Q: The target is the HTH-type transcriptional regulator CynR from Silicimonas sp., possibly a single domain of it, and the binder is a nanobody. Both chains are numbered sequentially from their first residue.
Target sequence: MNPLTMKHLRYFEALARLGHFGRAAEDCAITQPALSMQIRELEEIVGAPLVERAARQIRLTALGEDFAARARDPARGRRAG
Starting nanobody: QVQLVESGGGSVQAGGSLRLSCVASGDISSFNVVGWFRQAPGKEREGVAALFRVIGLTYYADSVKGRFTVSLDNAKNTVYLQMNSLKPEDTALYYCAAARRIGDDLLAAEEFDYWGQGTQVTVSA

Co-folded model of the target and the binder:
Amino acid sequence: MNPLTMKHLRYFEALARLGHFGRAAEDCAITQPALSMQIRELEEIVGAPLVERAARQIRLTALGEDFAARARDPARGRRAG
Amino acid sequence: QVQLVESGGGSVQAGGSLRLSCVASGDISSFNVVGWFRQAPGKEREGVAALFRVIGLTYYADSVKGRFTVSLDNAKNTVYLQMNSLKPEDTALYYCAAARRIGDDLLAAEEFDYWGQGTQVTVSA
Repeated sequence: MNPLTMKHLRYFEALARLGHFGRAAEDCAITQPALSMQIRELEEIVGAPLVERAARQIRLTALGEDFAARARDPARGRRAG
Repeated sequence: QVQLVESGGGSVQAGGSLRLSCVASGDISSFNVVGWFRQAPGKEREGVAALFRVIGLTYYADSVKGRFTVSLDNAKNTVYLQMNSLKPEDTALYYCAAARRIGDDLLAAEEFDYWGQGTQVTVSA
């Protein structure tokens, strides 16, 4: 199993923010197929879908919404020891 | 092949606490999601909580939010269910379950591949 990387987080954050694979790919300076493959890999690592691909516009799943919030503010996901 | 063994069940009065343990063995790298489920006599099995191992996110059924907490000890390959403020309605056989990948319903029992035998929790009024 491939490890979760900062690249996965960066690409997913861009997709969540921009709501469109093409625009997110442009923002990340990669192709749309490369972005799509990275998001699918992230979903395999996480263990559930993060994106609802059947929707007319990109919509996040419930897990995807929570993960996007964590990716934008990593401090919220940590506790002082 | 993954094996799951639950423990920590018992009898407690309403308002009490219990901590369940789920010890995983075998090919533990083959699953990414752990779920806790319960089944009361005469009722369908229902989802209680889920934990996504890699990202550390947890989800709870509305009936247990604020009272139950799932946590993971990677060193022991053990997932815990801390149950506080227990109610008679929490009486059930509790199961640990695991899956590599599940769908959009994070508490759907049919999405989970590996199951333990269960541990009984009994909460008296």
The structures here are models, and every effect on binding comes from a computed interface score, not from an experiment. The first round makes the mutation N32P, in CDR1. What happens?

A: Computed binding goes down sharply, so the starting design remains the current lead. There, the binder's Asn32 packs against the target's Met1, and its side chain hydrogen-bonds to the backbone of the target's Glu44. With proline, the model gives no placement that can be trusted. Proline's side chain cannot form hydrogen bonds, so losing that link may be part of the cost.

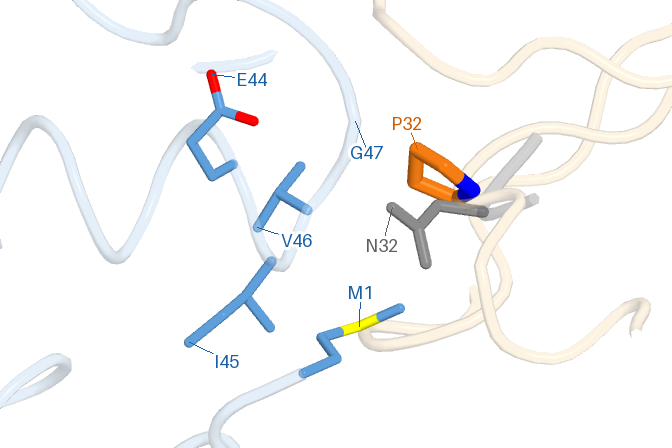
The N32P mutation laid onto the earlier design's pose, with the old side chain in gray, the new one in orange and target residues including Met1 and Glu44 in blue. These views use one predicted model apiece and draw its polar contacts as dashes; a bond that most other predictions lack is treated as absent in the text.

Q: The next round turns to CDR2 with L57I. How does it fare?

A: It is computed to be unfavorable, and the lead stays as it was. The binder's Leu57 lies against the target's Asp66 and Arg70. The isoleucine version has no reliable modelled pose, so there are no new contacts to compare. Leucine and isoleucine are equally greasy and equal in size, differing only in where they branch. Shape may matter here, but the contacts don't settle it.

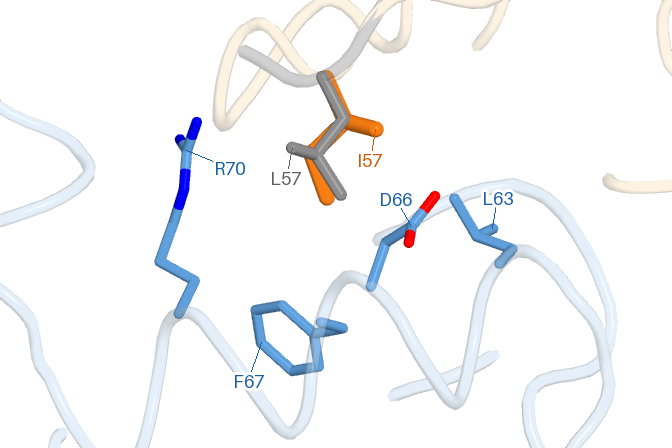
The L57I mutation laid onto the earlier design's pose, near the target's Asp66 and Arg70.

Q: Now two mutations in CDR3 arrive together, D104T and D113S. What do they do?

A: Predicted affinity is higher, and the pair is carried forward into a new current lead. The binder's Asp104 sits close to the target's Glu52, negative beside negative. Thr104 is uncharged and instead packs against the target's Pro49 and Thr61. Removing that repulsion is a plausible reason for the gain. Position 113 has no steady contact with the target before or after, but since the two changes were made together, their shares can't be separated.

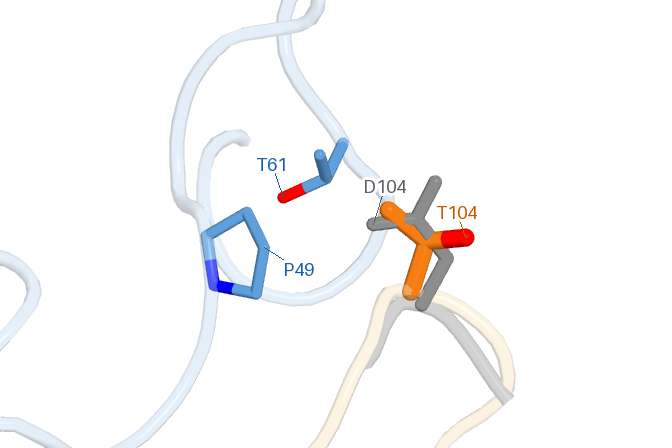
The D104T mutation beside the target's Pro49 and Thr61.

Q: On that lead, the next round combines F52P in CDR2 with G103Y in CDR3. What is the result?

A: The combination is expected to hurt binding badly, and neither mutation is kept. The binder's Phe52 packs on the target's Val46, Ala48 and Leu63, while Gly103 only grazes Ala48 and Pro49. The double variant yields no pose worth relying on. Proline is smaller than phenylalanine and has no aromatic ring, so it probably fills the space among those residues less well. Even so, this round can't say which change does the damage.

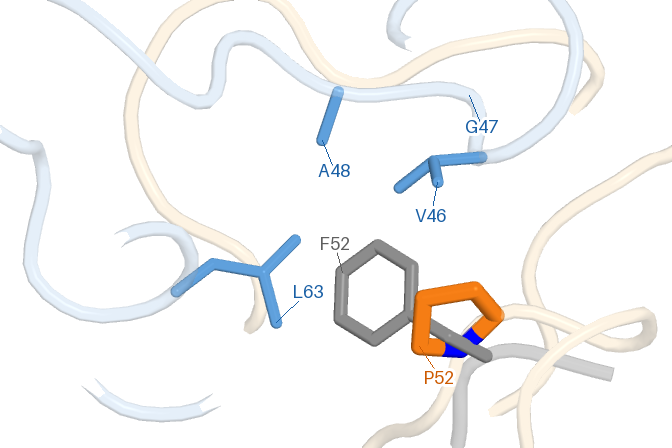
The F52P mutation near the target's Val46, Ala48 and Leu63.

Q: Position 57 comes up again, this time as L57E. Does a charged residue work there?

A: Computed binding goes down, and Leu57 stays. The new Glu57 still touches the target's Leu63, Asp66 and Arg70, and it even forms a salt bridge with Arg70. But it also brings a negative charge close to Asp66, which is negative too. Nearby, the binder's Phe52 no longer packs on Val46, and Tyr59 loses both its packing on Leu63 and its hydrogen bond to Asp66. The likely reading is that one attraction doesn't pay for the repulsion and the contacts lost around it.

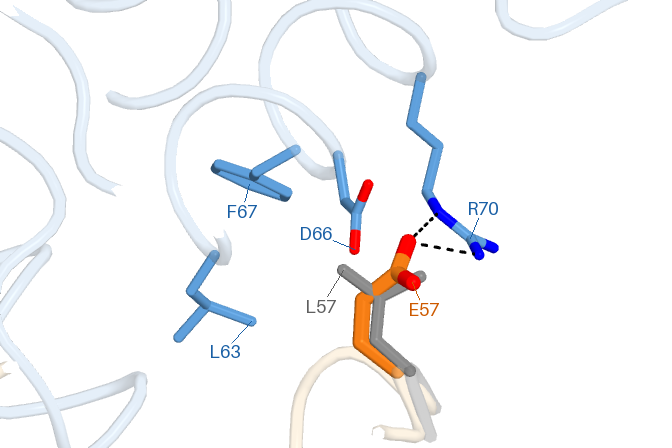
The L57E mutation among the target's Leu63, Asp66 and Arg70.

Q: What about I102N, in CDR3?

A: Predicted affinity is much lower, and the mutation is dropped. In the current lead, Ile102 and the target's Gly47 are joined by a hydrogen bond from backbone to backbone. With asparagine, the model no longer commits to a pose. The recorded bond doesn't involve the side chain, so the contacts don't explain why changing it costs so much.

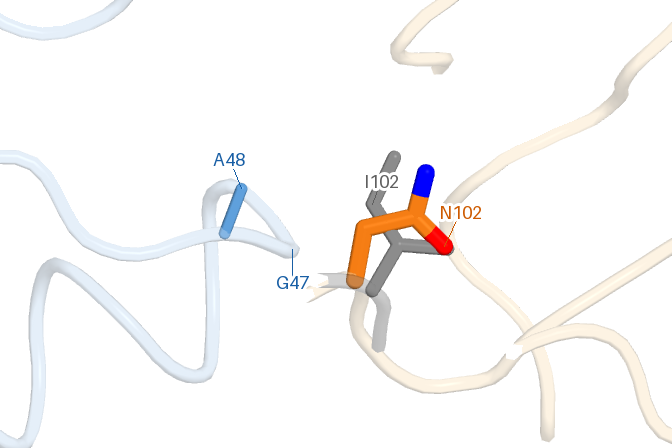
The I102N mutation near the target's Gly47 and Ala48.

Q: The following round makes I55T in CDR2. How does that compare with the current lead?

A: It is computed to be unfavorable, so isoleucine remains. Thr55 still packs on the target's Val46 and Phe67, and its backbone picks up a hydrogen bond to Arg70. The binder's Arg101 also gains packing on Glu43. On a contact list this looks like an improvement, yet the prediction goes the other way. One possible reason is that threonine offers less greasy surface than isoleucine to Val46 and Phe67.

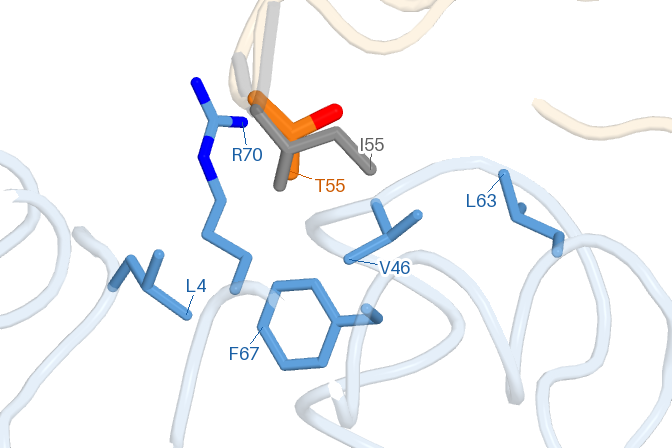
The I55T mutation near the target's Val46, Phe67 and Arg70.

Q: Next is V54Y, also in CDR2. What does the larger residue do?

A: Computed binding goes up, and Tyr54 joins the lead. Val54 packs on the target's Leu4 and Ile45. Tyr54 gives up Leu4 but keeps Ile45, adds packing on Asn2 and Pro3, and hydrogen-bonds to Asn2 through its backbone. A broad aromatic side chain can cover more of this surface than valine can, which probably accounts for much of the gain.

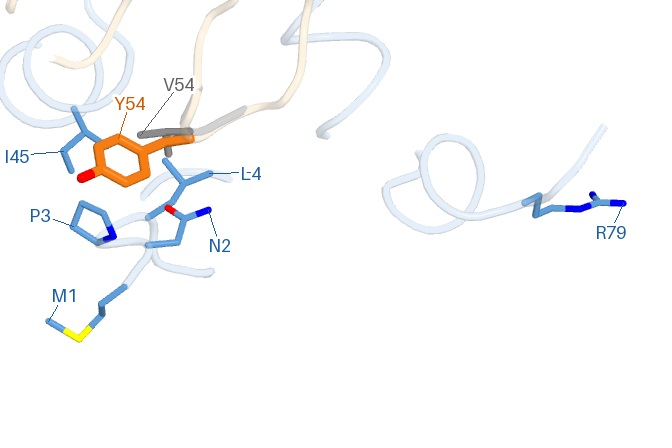
The V54Y mutation beside the target's Asn2, Pro3 and Ile45.

Q: Position 52 now gets a mutation of its own, F52I. What follows?

A: A steep drop in predicted affinity, so Phe52 is retained. It packs on the target's Val46, Ala48 and Leu63, and the isoleucine variant has no dependable pose to set against that. Isoleucine is greasy as well, so greasiness alone doesn't seem to be enough; the size or the aromatic ring of phenylalanine may be what is missing. Tested alone, this change shows that position 52 is sensitive, which makes F52P a likely contributor to the earlier failure with G103Y, though not a proven one.

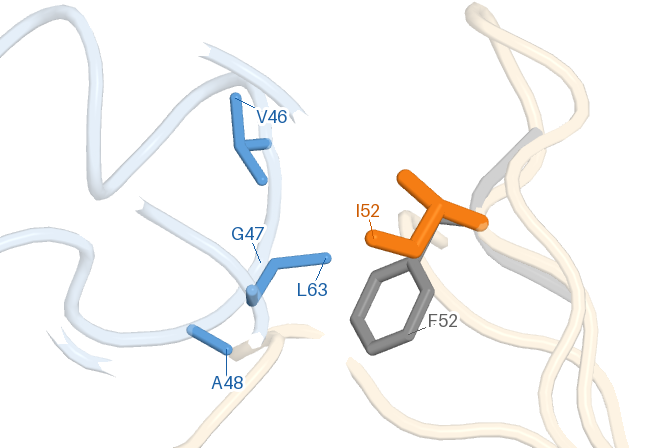
The F52I mutation laid onto the earlier design's pose, near the target's Val46, Ala48 and Leu63.

Q: N32P returns, now on a lead that carries Thr104, Ser113 and Tyr54. Is the outcome the same as in the first round?

A: No, this time it is expected to help, and Pro32 enters the current lead. Asn32's hydrogen bond to the backbone of the target's Glu44 is gone, and Pro32 packs on Val46 instead. Elsewhere, the binder's Thr104 stops packing on Pro49. A nonpolar contact with Val46 may make up for the lost hydrogen bond. The surrounding design has changed since the first attempt, but no round shows which of those changes makes proline acceptable.

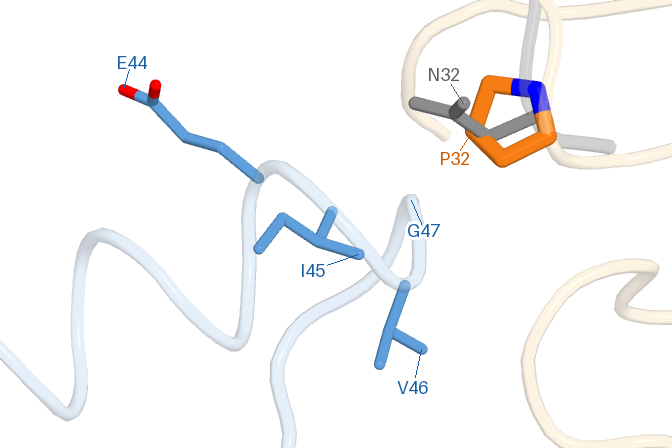
The N32P mutation near the target's Glu44 and Val46.

Q: Back at position 55, the mutation is I55V. Does so small a trim matter?

A: It does: computed binding goes down, and Ile55 stays. Val55 keeps its packing on the target's Phe67 and its backbone hydrogen bond to Arg70, but loses Val46. Around it, Leu57 gains Leu63, while Phe52 lets go of Ala48 and Tyr59 of Asp66. Valine is one carbon shorter, so it probably fills this spot less completely.

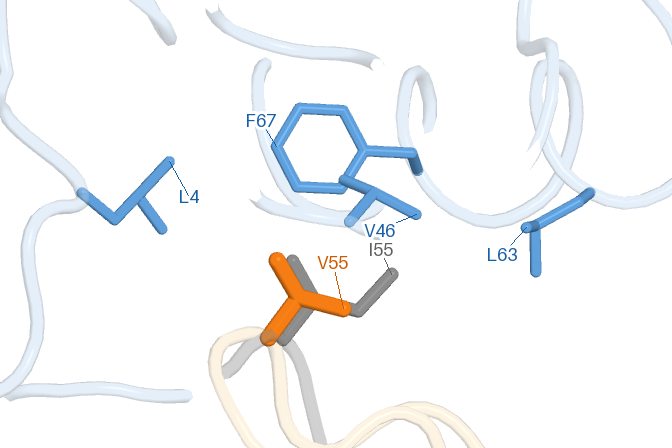
The I55V mutation near the target's Val46 and Phe67.

Q: L57E is tried once more, on the updated lead. What now?

A: It is computed to be strongly unfavorable, and it is again left out. Leu57 now packs on the target's Asp66, Phe67 and Arg70, and the glutamate variant gives no trustworthy pose. A negative charge next to Asp66 remains the plausible objection, as it was the first time, though without a pose this can't be checked.

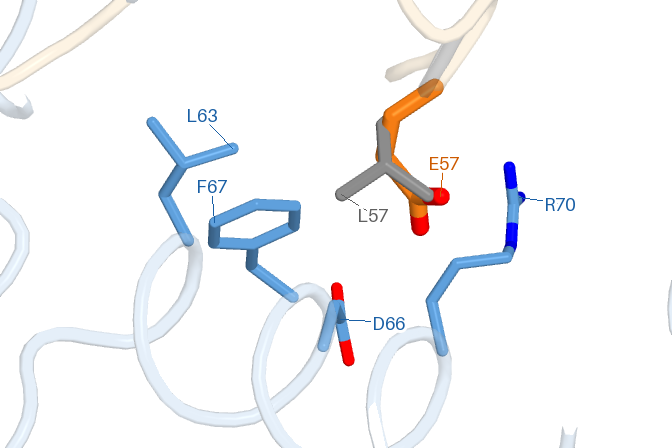
The L57E mutation laid onto the earlier design's pose, near the target's Asp66, Phe67 and Arg70.

Q: What does Y54K do at the position that gained a tyrosine?

A: Predicted affinity is lower, so the tyrosine stays. Lys54 holds on to the target's Ile45 but loses the packing on Asn2 and Pro3, along with the backbone hydrogen bond to Asn2. The binder's Leu57 gains contact with Leu63, which doesn't make up the difference. Lysine is long but has no flat aromatic face, and that probably leaves it poorer at covering this patch.

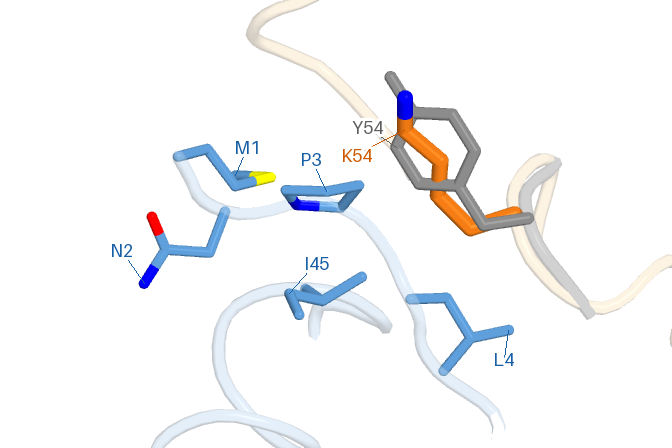
The Y54K mutation near the target's Asn2, Pro3 and Ile45.

Q: The next round pairs V33I in CDR1 with Y54P in CDR2. How does the pair do?

A: Computed binding falls a long way, and both mutations are discarded. In the lead, Val33 packs on the target's Gly47, while Tyr54 covers Asn2, Pro3 and Ile45 and hydrogen-bonds to Asn2 through its backbone. The paired variant has no pose firm enough to read. Losing the tyrosine's aromatic surface is a reasonable suspect, but V33I is never tested alone, so the blame can't be divided.

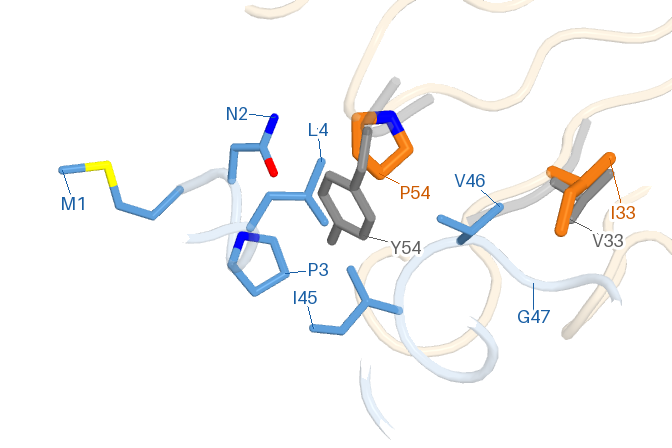
The Y54P and V33I mutations laid onto the earlier design's pose, near the target's Asn2, Ile45 and Gly47.

Q: G56Y, in CDR2, swaps the smallest residue for a large one. What changes?

A: Almost nothing: computed binding is level with the current lead, which is kept unchanged. Gly56 only brushes the target's Arg70, and Tyr56 forms a backbone hydrogen bond to it. No packing by the new ring is recorded, which may be why the added bulk brings no benefit.

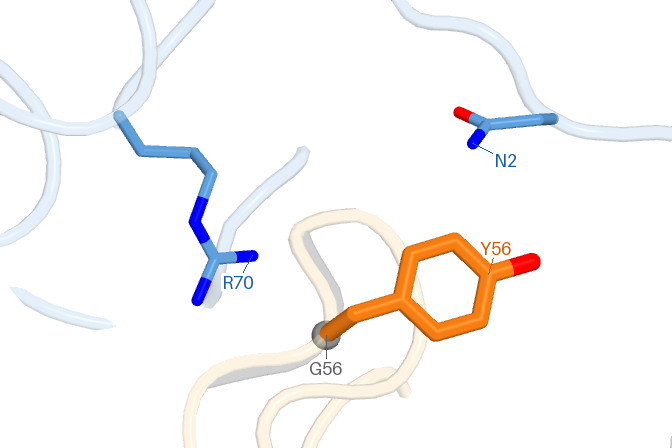
The G56Y mutation near the target's Asn2 and Arg70.

Q: Isoleucine 55 is tested again, with I55S. And here?

A: This is expected to hurt binding severely, and Ile55 holds its place. It packs on the target's Val46 and Phe67 and hydrogen-bonds to Arg70 through its backbone. The serine variant has no convincing pose. Serine is small and polar, so it likely offers those two greasy residues very little.

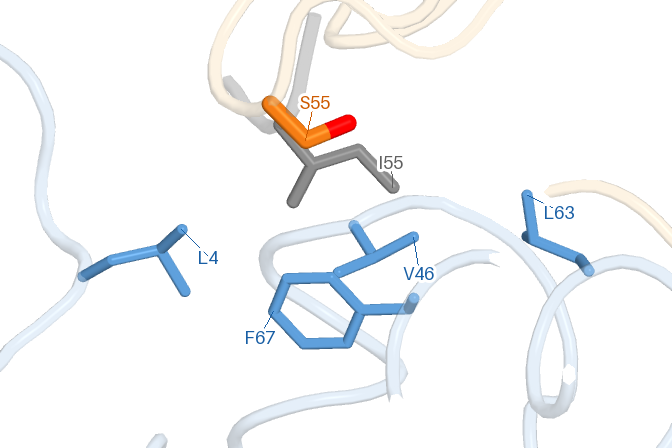
The I55S mutation laid onto the earlier design's pose, near the target's Val46 and Phe67.

Q: Then comes R100N in CDR3. Is that arginine needed?

A: The prediction suggests so: affinity is computed to be far lower, and Arg100 is kept. Its contacts are modest, a light touch on the target's Glu44 and Gly47. Asn100 merely skims Gly47, the whole pose shifts, and the binder's Tyr54 comes off Ile45. Losing a positive charge near Glu44 may contribute, but such slight contacts don't fully explain so large a drop.

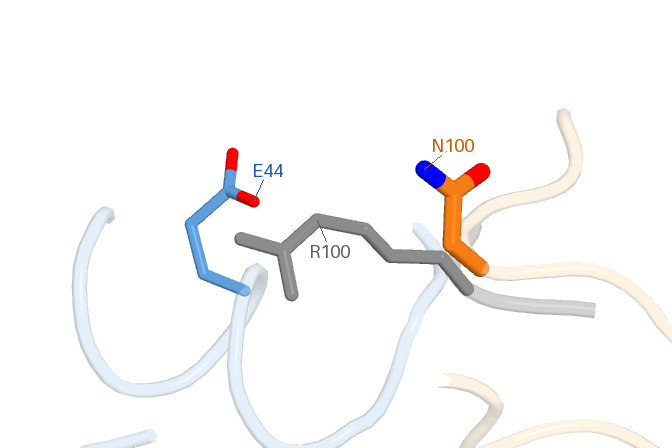
The R100N mutation near the target's Glu44.

Q: What if position 32 takes a positive charge, as P32R?

A: Computed binding goes down steeply, and proline remains. Arg32 touches more of the target than Pro32 does, reaching Met1 and Gly47 as well as Val46, and the binder's Thr104 gains Thr61. In exchange, Tyr54 loses Ile45 and Ile55 loses its backbone hydrogen bond to Arg70. The long, charged side chain may disturb its neighbors more than its own contacts repay.

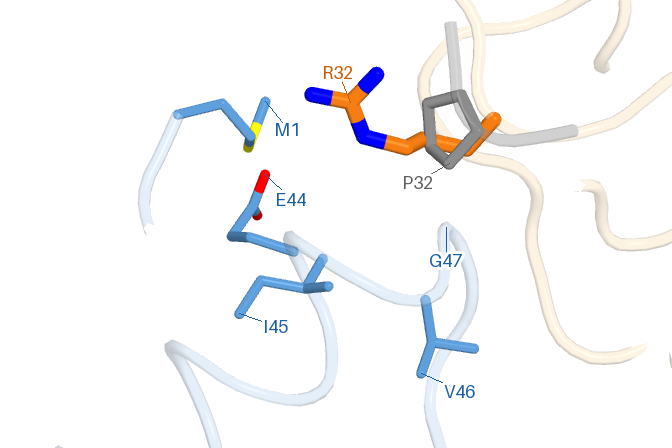
The P32R mutation near the target's Met1, Val46 and Gly47.

Q: And R101H, in CDR3?

A: It is computed to be very unfavorable, so Arg101 stays. Arg101 forms a salt bridge with the target's Glu43 and packs on Gly47. His101 keeps Gly47 and adds Ala48 and Pro49, while Pro32 and Tyr54 both gain Met1, but the salt bridge is gone. Histidine is mostly uncharged at neutral pH, so the lost charge pairing is the likeliest cost.

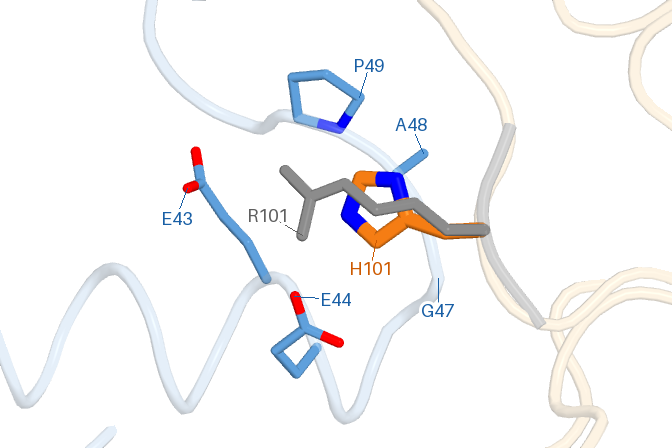
The R101H mutation near the target's Glu43, Gly47, Ala48 and Pro49.

Q: Which design is the overall best?

A: The lead set by the second N32P round. It differs from the start by N32P, V54Y, D104T and D113S, and its predicted affinity is far higher than the starting design's.
Final nanobody: QVQLVESGGGSVQAGGSLRLSCVASGDISSFPVVGWFRQAPGKEREGVAALFRYIGLTYYADSVKGRFTVSLDNAKNTVYLQMNSLKPEDTALYYCAAARRIGTDLLAAEEFSYWGQGTQVTVSA

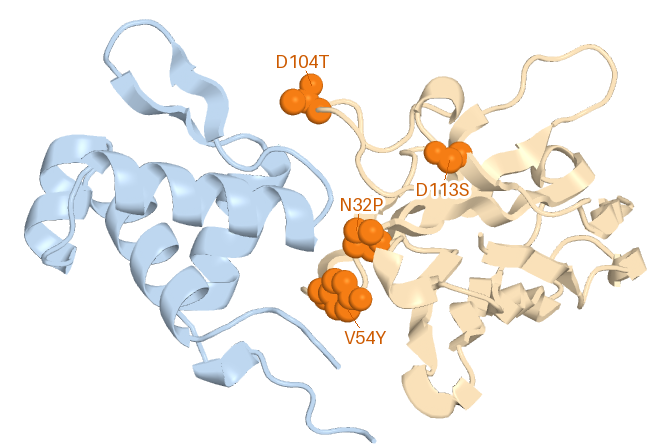
The whole final complex, with the target in pale blue, the binder in pale orange and the side chains that differ from the start as orange spheres.

Q: So what does this target want from a binder?

A: The predictions favor a greasy, well-fitted CDR2 with charged support from CDR3. Phe52 suits the patch formed by the target's Val46, Ala48 and Leu63, and isoleucine is no substitute. Position 55 wants isoleucine's full bulk against Val46 and Phe67, since valine, threonine and serine all do worse. Position 57 wants leucine; isoleucine and glutamate both lose, the latter probably because Asp66 is close. At 54, a broad aromatic residue over Asn2, Pro3 and Ile45 is preferred to valine or lysine.

In CDR3, Arg101 should keep its positive charge facing Glu43. Arg100 and Ile102 also look worth keeping, though their contacts don't fully show why.

Q: And what is best avoided?

A: Negative charge near the target's acidic residues looks risky: glutamate at 57 does poorly, and replacing Asp104 near Glu52 accompanies a gain, though D113S came with it. Position 32 depends on context, with proline predicted to hurt in the starting design and to help later, while arginine fails there. Position 56 tolerates tyrosine without rewarding it. Finally, counting contacts is a poor guide: I55T, P32R and R101H all gain some and are still predicted to bind less well.